Engineer: The starting design is an antibody Fv: VH: QVQLQQSGAELVKPGASVKLSCKASGYTFTRSTMYWVKQRPGQGLEWIGEILVYVGLTNFNEKFKSKATLTVDKSSSTAYMQLSSLTSEDSAVYYCTRINGYNYWGQGTLVTVSA VL: DIQMTQSPASLSVSVGETVTITCRASENIFDFLAWYQQKQGKSPQLLVYAADNLADGVPSRFSGSGSGTQYSLKINSLQSEDFGSYYCQHDFLSSSTFGGGTKLEIK
Its target is thioredoxin from an Oscillospiraceae bacterium: MTELTQKNYHAEVENSGIPVLIEFSANPTLPAELTEKYQDQCKFCRVDVSKQALFAKKFELVHLPTSILLHDGKIVQRISGKRSDAQWKKILNLD

Predicted starting complex, target first:
């Protein structure tokens, strides 16, 4: 799972040819099995809010953890709180 | 070669509506976002809004939220913008563009609102 | 909403001179800024993205710089084909804002 900062955001998110899911958290909550299995259908990224607080603020988050689904660099959905593997598969339209 | 081909100039009466088109070719239209931009004569560029083609989600500049409606036809790779309740303030050139990391602009469509 | 203040509004210069155009954002925009050139009667064309990356095919006499709230476009050794209008743009997530533009006239 890619760690995002201001420095790599353009290359990793805006130039992505597939959907990107960004988790904003102090501690990762996305299941490693999910992120490894579906990495060819969705790019899984994380912003560490303890290190990147000012950058994270630009995303206007209401709750933590929050995940943001992006297509072509644009927000499609904001997902607050933890989710199960089954819920993630439905949200991300995965088999 | 990416191309955005816009519909021809429009001369319309105040109070009418107009629907502009932008046909895309040379890239994956369904995985893209289309922006619409306004430019009044002798003035700068204004972002109107965007449509995320795959999901149909739209975002607008608040100024244009009640003025413009954005739609797409995925099968023809065509984006549309409808402008409603036209006034002289709507007389402008309108561009479609795919700005996200790429330099692809339509040729512009002139809309003239004249009593 | 983020405001982009672009200056100068117009500029008359001779071929061979160096030109600097500036944009100020109302808040930190984290280098999510682009520069465009528009020649009379033509569509805009991208010059610079992500503050300092030249777009493909753009001459090296163009350069972008800046960070935070202050950004600049520099044109070294101005050429006759460089006249026209220039715009900065902040574009991030679900919103976009253009600067007011700079008309560059060649003496």
């Amino acid at each position: 799972m890619t760690e995002l900062t201001q420095k790599n955001y353009h290359a990793e998110v805006e130039n992505s040819g597939i959907p990107v899911l960004i988790e904003f958290s102090a501690n990762p909550t996305l299941p490693a099995e999910l992120t490894e299995k579906y990495q060819d259908q969705c790019k899984f990224c994380r912003v560490d809010v303890s290190k990147q607080a000012l950058f994270a603020k630009k995303f206007e988050l209401v709750h933590l953890p929050t995940s943001i689904l992006l297509h072509d660099g644009k927000i499609v959905q904001r997902i607050s709180g933890k989710r199960s593997d089954a819920q993630w598969k439905k949200i991300l339209n995965l088999d | 070669q990416v191309q955005l081909q816009q519909s021809g100039a429009e001369l319309v009466k105040p109070g009418a509506s107009v629907k502009l088109s932008c046909k895309a070719s040379g890239y994956t239209f369904t995985r893209s976002t289309m922006y619409w931009v306004k430019q009044r004569p002798g003035q700068g560029l204004e972002w109107i809004g965007e449509i995320l083609v795959y999901v149909g989600l739209t975002n607008f500049n608040e100024k244009f939220k009640s003025k413009a409606t954005l739609t797409v036809d995925k099968s023809s790779s065509t984006a549309y913008m409808q402008l409603s309740s036209l006034t002289s303030e709507d007389s402008a050139v309108y561009y479609c563009t795919r700005i996200n990391g790429y330099n692809y602009w339509g040729q512009g469509t002139l809309v003239t609102v004249s009593a | 909403d983020i405001q982009m203040t672009q200056s100068p509004a117009s500029l008359s210069v001779s071929v061979g001179e160096t030109v600097t155009i500036t944009c100020r954002a109302s808040e930190n925009i984290f280098d999510f800024l682009a520069w465009y050139q528009q020649k009379q009667g033509k569509s805009p064309q991208l010059l610079v993205y992500a503050a300092d990356n030249l777009a493909d095919g753009v001459p090296s006499r163009f350069s972008g710089s800046g960070s935070g709230t202050q950004y600049s476009l520099k044109i070294n050794s101005l050429q006759s084909e460089d006249f026209g209008s220039y715009y900065c743009q902040h574009d991030f997530l679900s919103s976009s804002t253009f600067g007011g533009g700079t008309k560059l006239e060649i003496k």
How does it sit?

Analyst: All structures and outcomes here are computed predictions, not measurements. Numbering is sequential along each chain, and residues without VH or VL are the target's. VH Thr33 hydrogen-bonds to Asp72, while VH Glu50 and VL Asp91 form salt bridges with Lys74. VL aromatics cover the helices around Tyr9 and Phe55.

Engineer: I only have budget for improvements. Does VH p.Arg31Gly/p.Tyr54Trp qualify?

Analyst: It doesn't; predicted binding goes down. Tryptophan keeps His71 and adds Asp72, Lys74 and Val76, while glycine gives up only glancing contacts. The contacts don't explain the drop. The start remains our reference.

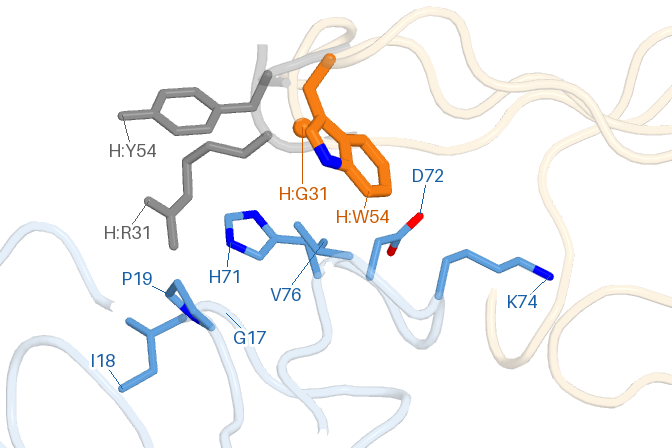
VH p.Arg31Gly/p.Tyr54Trp near His71, Asp72 and Lys74, with old side chains gray, new ones orange and target residues blue. The close-ups each come from a single predicted structure, whose polar contacts are dashed; a bond that most other predictions lack is treated as absent in the text.

Engineer: Real talk, is VL p.Asp31Thr/p.Leu93Lys bad news?

Analyst: Yes, predicted binding suffers badly, and no reliable pose emerges. The aspartate hydrogen-bonds to Gln6 in the reference, and the leucine nestles against Phe59 and Ile75, a greasy patch that probably disfavors charge.

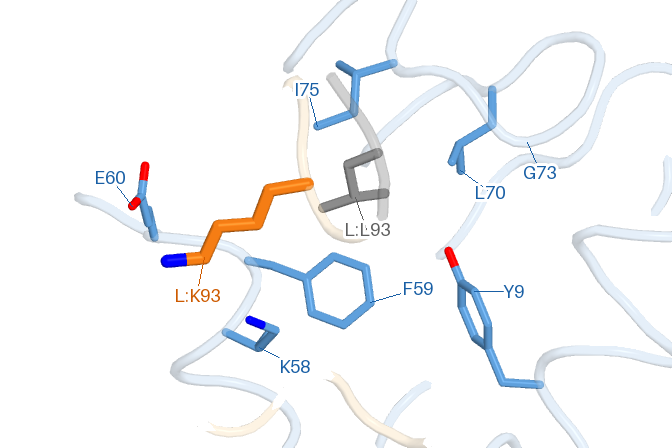
VL p.Leu93Lys overlaid on the reference pose, near Phe59 and Ile75.

Engineer: Does VH p.Val55Tyr/VL p.Asp31Asn give better affinity than the reference?

Analyst: Yes, better predicted affinity, so both carry forward. Tyrosine keeps Val76 and reaches His71, which VH Tyr54 releases. Asparagine loses the Gln6 hydrogen bond. The ring's broader reach may help, but neither mutation is isolated.

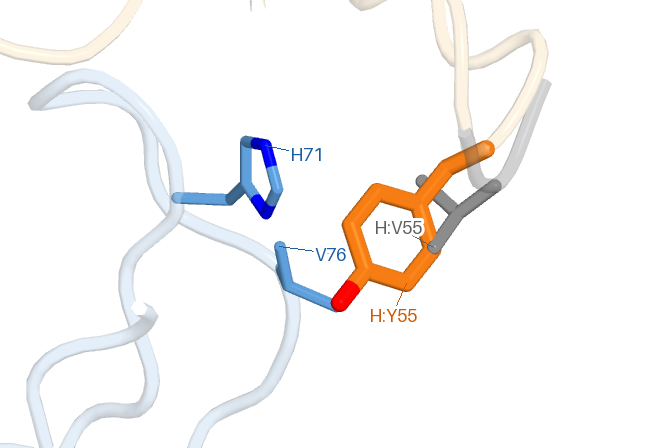
VH p.Val55Tyr beside His71 and Val76.

Engineer: How would binding shift with VH p.Thr33Leu/p.Leu52Ile?

Analyst: It's predicted to weaken. Isoleucine adds His71 to its Lys74 contact, but the new leucine merely rests against Asp72 and Lys74. Packing probably can't replace threonine's hydrogen bonds to Asp72.

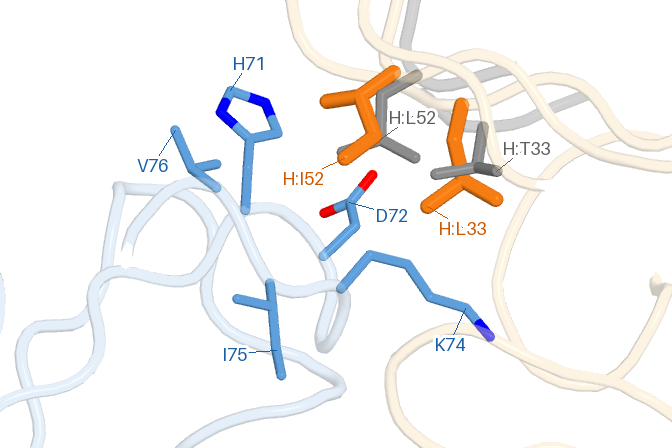
VH p.Thr33Leu/p.Leu52Ile near His71, Asp72 and Lys74.

Engineer: Does VH p.Ser32Asp/VL p.Phe30Trp earn a place in my budget?

Analyst: It doesn't; modelled binding falls, and the pose changes. Aspartate pairs with Arg78, whereas serine grazes Asp72. Tryptophan lies on Ala26, Val49 and Ser50, away from phenylalanine's site among Gln6, Leu54, Phe55 and Lys58. Either added bulk or charge could drive the move.

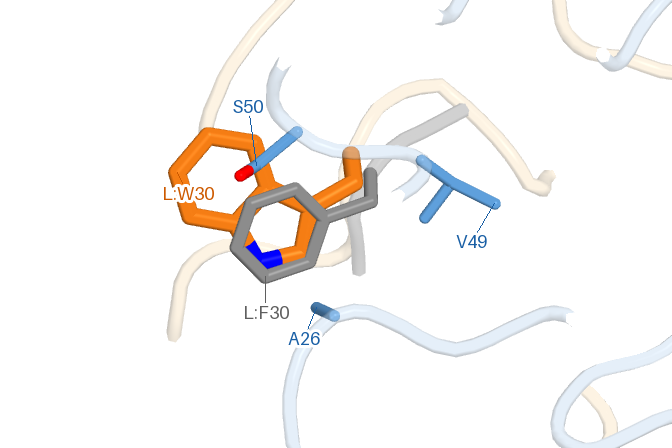
VL p.Phe30Trp near Ala26, Val49 and Ser50, with the old binder overlaid on the new pose.

Engineer: Is VL p.Asn31Tyr/p.Leu93Arg bad news for binding?

Analyst: Yes, predicted binding suffers severely, with no dependable placement. The asparagine only brushes Gln6, so I suspect the charge again replacing leucine beside Phe59 and Ile75, although both such variants also alter VL position 31.

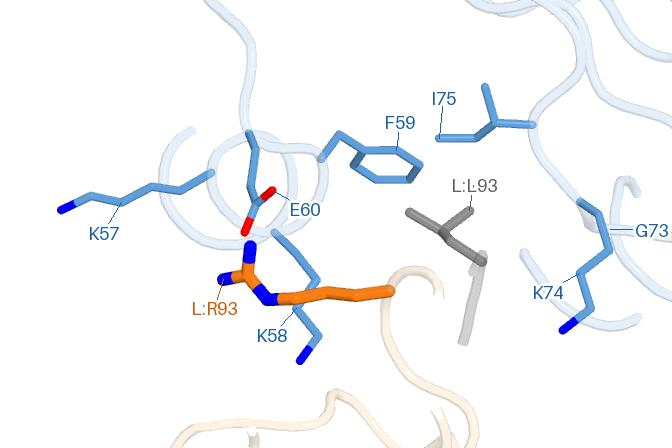
VL p.Leu93Arg overlaid on the reference pose, near Phe59 and Ile75.

Engineer: Does VH p.Tyr55Ala/VL p.Tyr49Leu beat the reference's affinity?

Analyst: No, computed affinity is far poorer, and the pose is uncertain. The reference has VH Tyr55 against His71 and Val76, and framework VL Tyr49 against His10. Removing both rings plausibly strips support from separate patches.

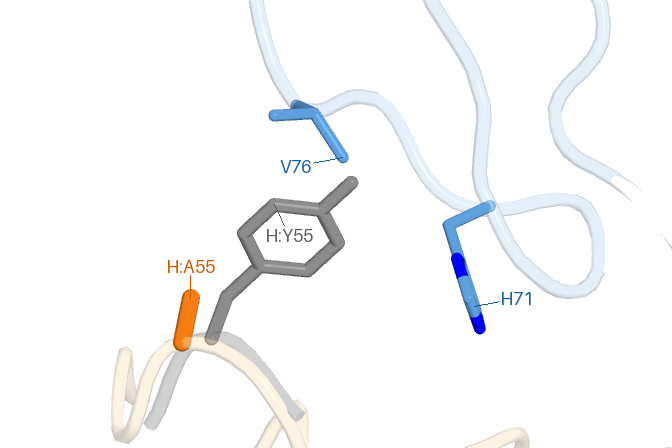
VH p.Tyr55Ala overlaid on the reference pose, beside His71 and Val76.

Engineer: What would VH p.Leu52Ile/VL p.Tyr49Ser do to binding?

Analyst: Predicted binding would probably not shift, so the reference stays. Serine lets go of His10, while isoleucine and VH Tyr54 pick up His71. The His10 contact seems either dispensable or compensated.

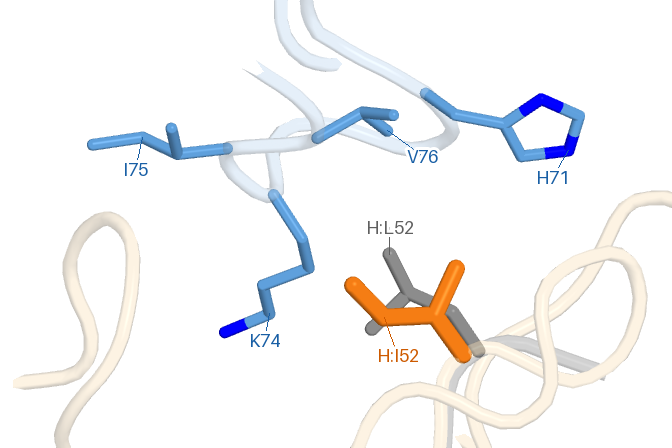
VH p.Leu52Ile near His71 and Lys74.

Engineer: Does VH p.Tyr55Arg/VL p.Phe32Asp qualify as an improvement?

Analyst: It doesn't; expected binding drops. Arginine keeps Val76 but loses His71. Aspartate replaces a ring lying against Tyr9, Glu14 and Phe55, and its negative charge probably repels Glu14. VL Phe30 also loses Leu54.

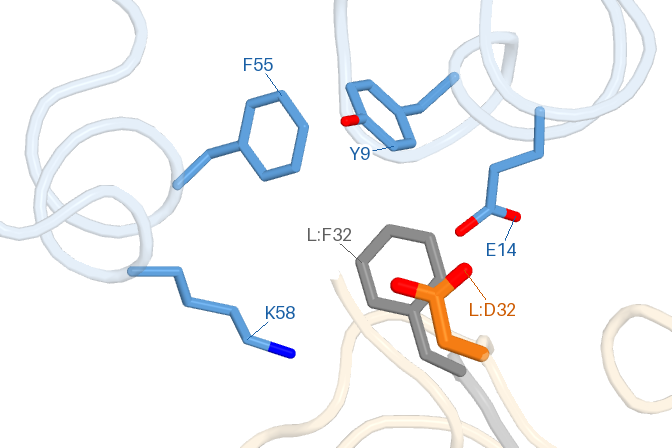
VL p.Phe32Asp among Tyr9, Glu14 and Phe55.

Engineer: Frankly, is VL p.Asn28Tyr/p.Asp91Asn bad news?

Analyst: No, good news: predicted binding rises, and this becomes the reference. Tyrosine preserves the backbone hydrogen bond to Lys58, while the new asparagine gives up the Lys74 salt bridge and VH Tyr35 loses its packing there. These contacts don't account for the gain.

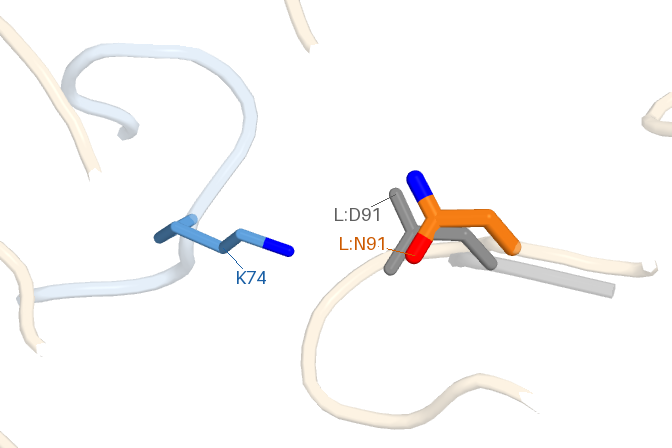
VL p.Asp91Asn beside Lys74.

Engineer: Is affinity better with VL p.Phe30Arg/p.Tyr49Lys?

Analyst: No, modelled affinity is poorer. Arginine only skims Gln6, and lysine hardly reaches His10. Neighbors gain contacts with Gln6 and Lys58, apparently not enough to replace the ring against Leu54 and Phe55.

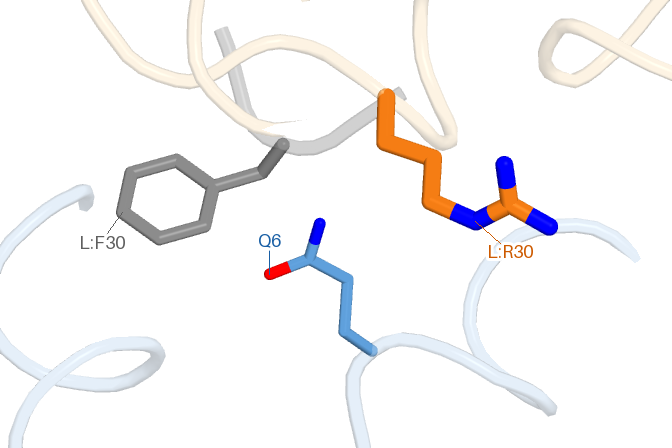
VL p.Phe30Arg near Gln6, with the old binder overlaid on the new pose.

Engineer: How would binding respond to VH p.Gly101Pro/VL p.Ser96Thr?

Analyst: It's expected to strengthen, and both join the reference. Proline settles against Asn15, which glycine only grazes, and may stiffen CDR-H3. VH Leu52 gains Lys74 packing, while VH Asn100 loses its bond to Asp72's backbone. Threonine, like serine, makes no lasting contact but could contribute indirectly.

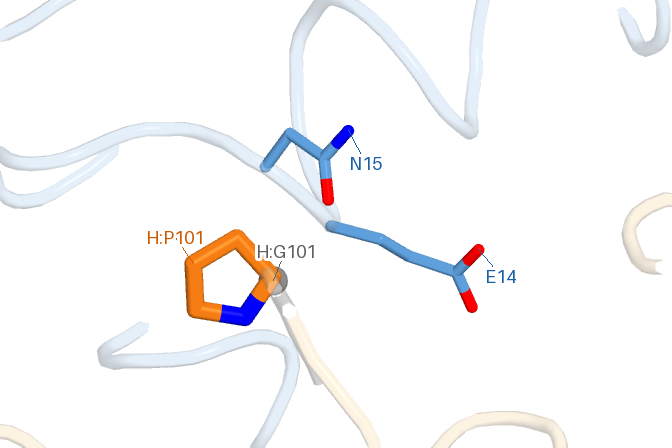
VH p.Gly101Pro beside Glu14 and Asn15.

Engineer: Is VH p.Tyr35Trp/VL p.Tyr49Leu worth my budget?

Analyst: It isn't; computed binding goes down. Tryptophan lacks tyrosine's hydroxyl and loses the Lys74 hydrogen bond, leucine scarcely meets His10, and VH Tyr55 loses a hydrogen bond to His71. New backbone bonds elsewhere apparently don't compensate.

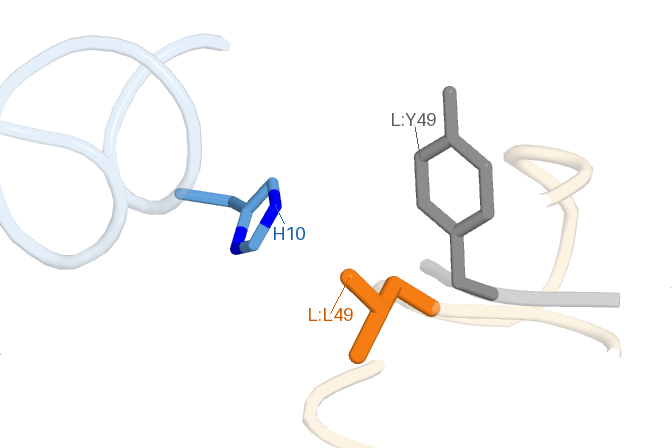
VL p.Tyr49Leu beside His10.

Engineer: Does VL p.Phe30Ser/p.Asn31His spell trouble?

Analyst: Yes, predicted binding suffers. Serine keeps Gln6 and Lys58 but seems too small and polar to cover Leu54 and Phe55. Histidine just brushes Gln6. VL Tyr28 picks up Gln6 and Leu54, but VL Glu27 loses its Lys58 salt bridge.

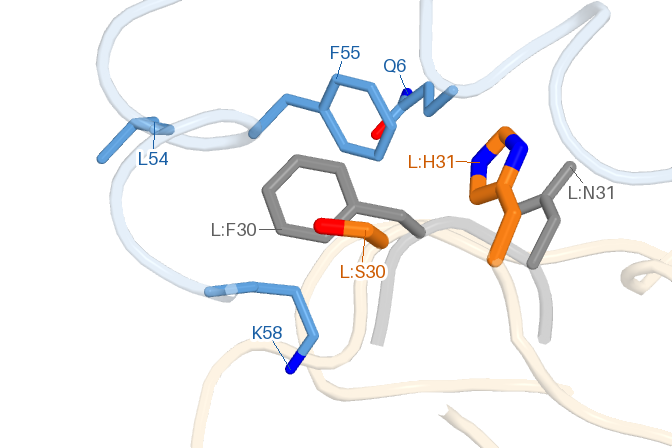
VL p.Phe30Ser/p.Asn31His near Gln6, Leu54, Phe55 and Lys58.

Engineer: Does VH p.Thr33Trp/VL p.Leu93His improve on the reference's affinity?

Analyst: No, predicted affinity is much poorer. Tryptophan gains His71 but drops the side-chain hydrogen bond to Asp72, and VH Tyr35 loses its bond to Lys74. Histidine keeps Ile75 and the backbone bond to Lys74 but loses Phe59. Disturbing both sites probably outweighs the added contacts.

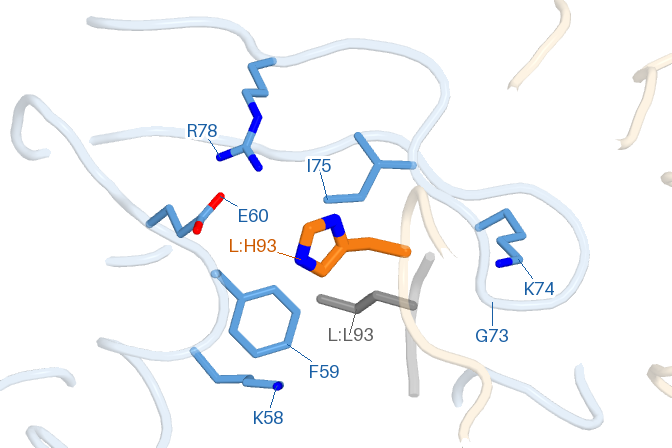
VL p.Leu93His near Phe59, Lys74 and Ile75.

Engineer: How would binding shift with VL p.Tyr28Asp/p.Phe32Met?

Analyst: It's predicted to stay about level, so the reference stands. Aspartate keeps the Lys58 bond, which uses the backbone. Methionine loses Glu14 but still covers Tyr9 and Phe55, suggesting a nonaromatic hydrophobe can serve.

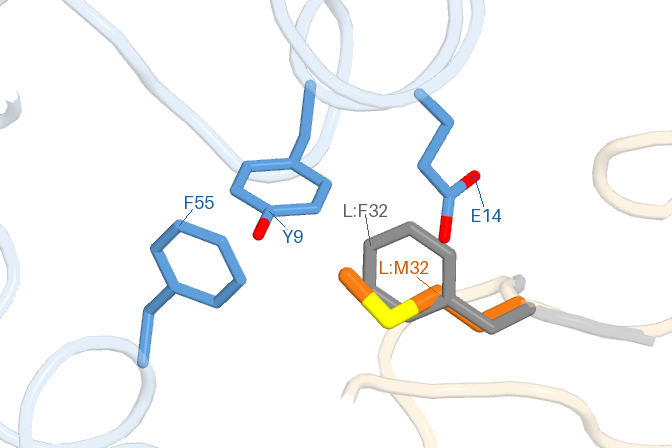
VL p.Phe32Met among Tyr9, Glu14 and Phe55.

Engineer: Which design comes out best?

Analyst: The one carrying VH p.Val55Tyr/p.Gly101Pro and VL p.Asn28Tyr/p.Asp31Asn/p.Asp91Asn/p.Ser96Thr. Its interface is confidently modelled, and its predicted binding is far better than the start's: VH: QVQLQQSGAELVKPGASVKLSCKASGYTFTRSTMYWVKQRPGQGLEWIGEILVYYGLTNFNEKFKSKATLTVDKSSSTAYMQLSSLTSEDSAVYYCTRINPYNYWGQGTLVTVSA VL: DIQMTQSPASLSVSVGETVTITCRASEYIFNFLAWYQQKQGKSPQLLVYAADNLADGVPSRFSGSGSGTQYSLKINSLQSEDFGSYYCQHNFLSSTTFGGGTKLEIK

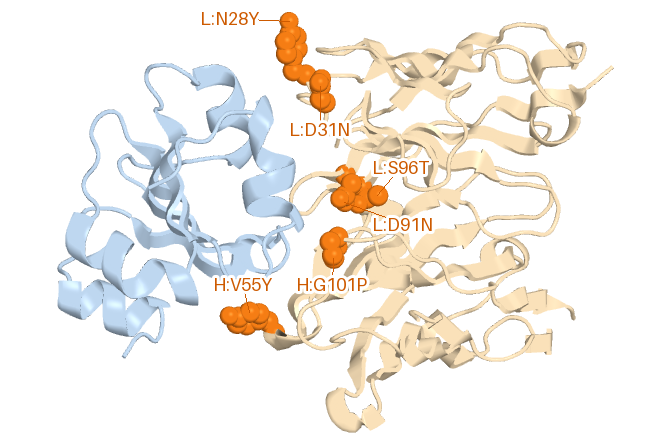
The final complex, with the target pale blue, the binder pale orange and mutated side chains as orange spheres.

Engineer: So what does this target want?

Analyst: Around Asp72 and Lys74, the predictions favor well-fitted polar partners: VH Thr33 and VH Tyr35 for hydrogen bonds, and VH Glu50 for a salt bridge. The acid at VL position 91 appears unnecessary.

Elsewhere they favor hydrophobic packing: VL Leu93 against Phe59 and Ile75, VL Phe30 against Leu54 and Phe55, and phenylalanine or methionine at VL position 32. The best design also sets VH Tyr55 across His71 and Val76, and VH Pro101 against Asn15.

They disfavor variants with charge at these packing positions in VL, extra bulk at VH positions 33 and 35, or any tested replacement of VL Phe30 or VL Leu93. Because the mutations come in pairs, each single-position preference remains an inference.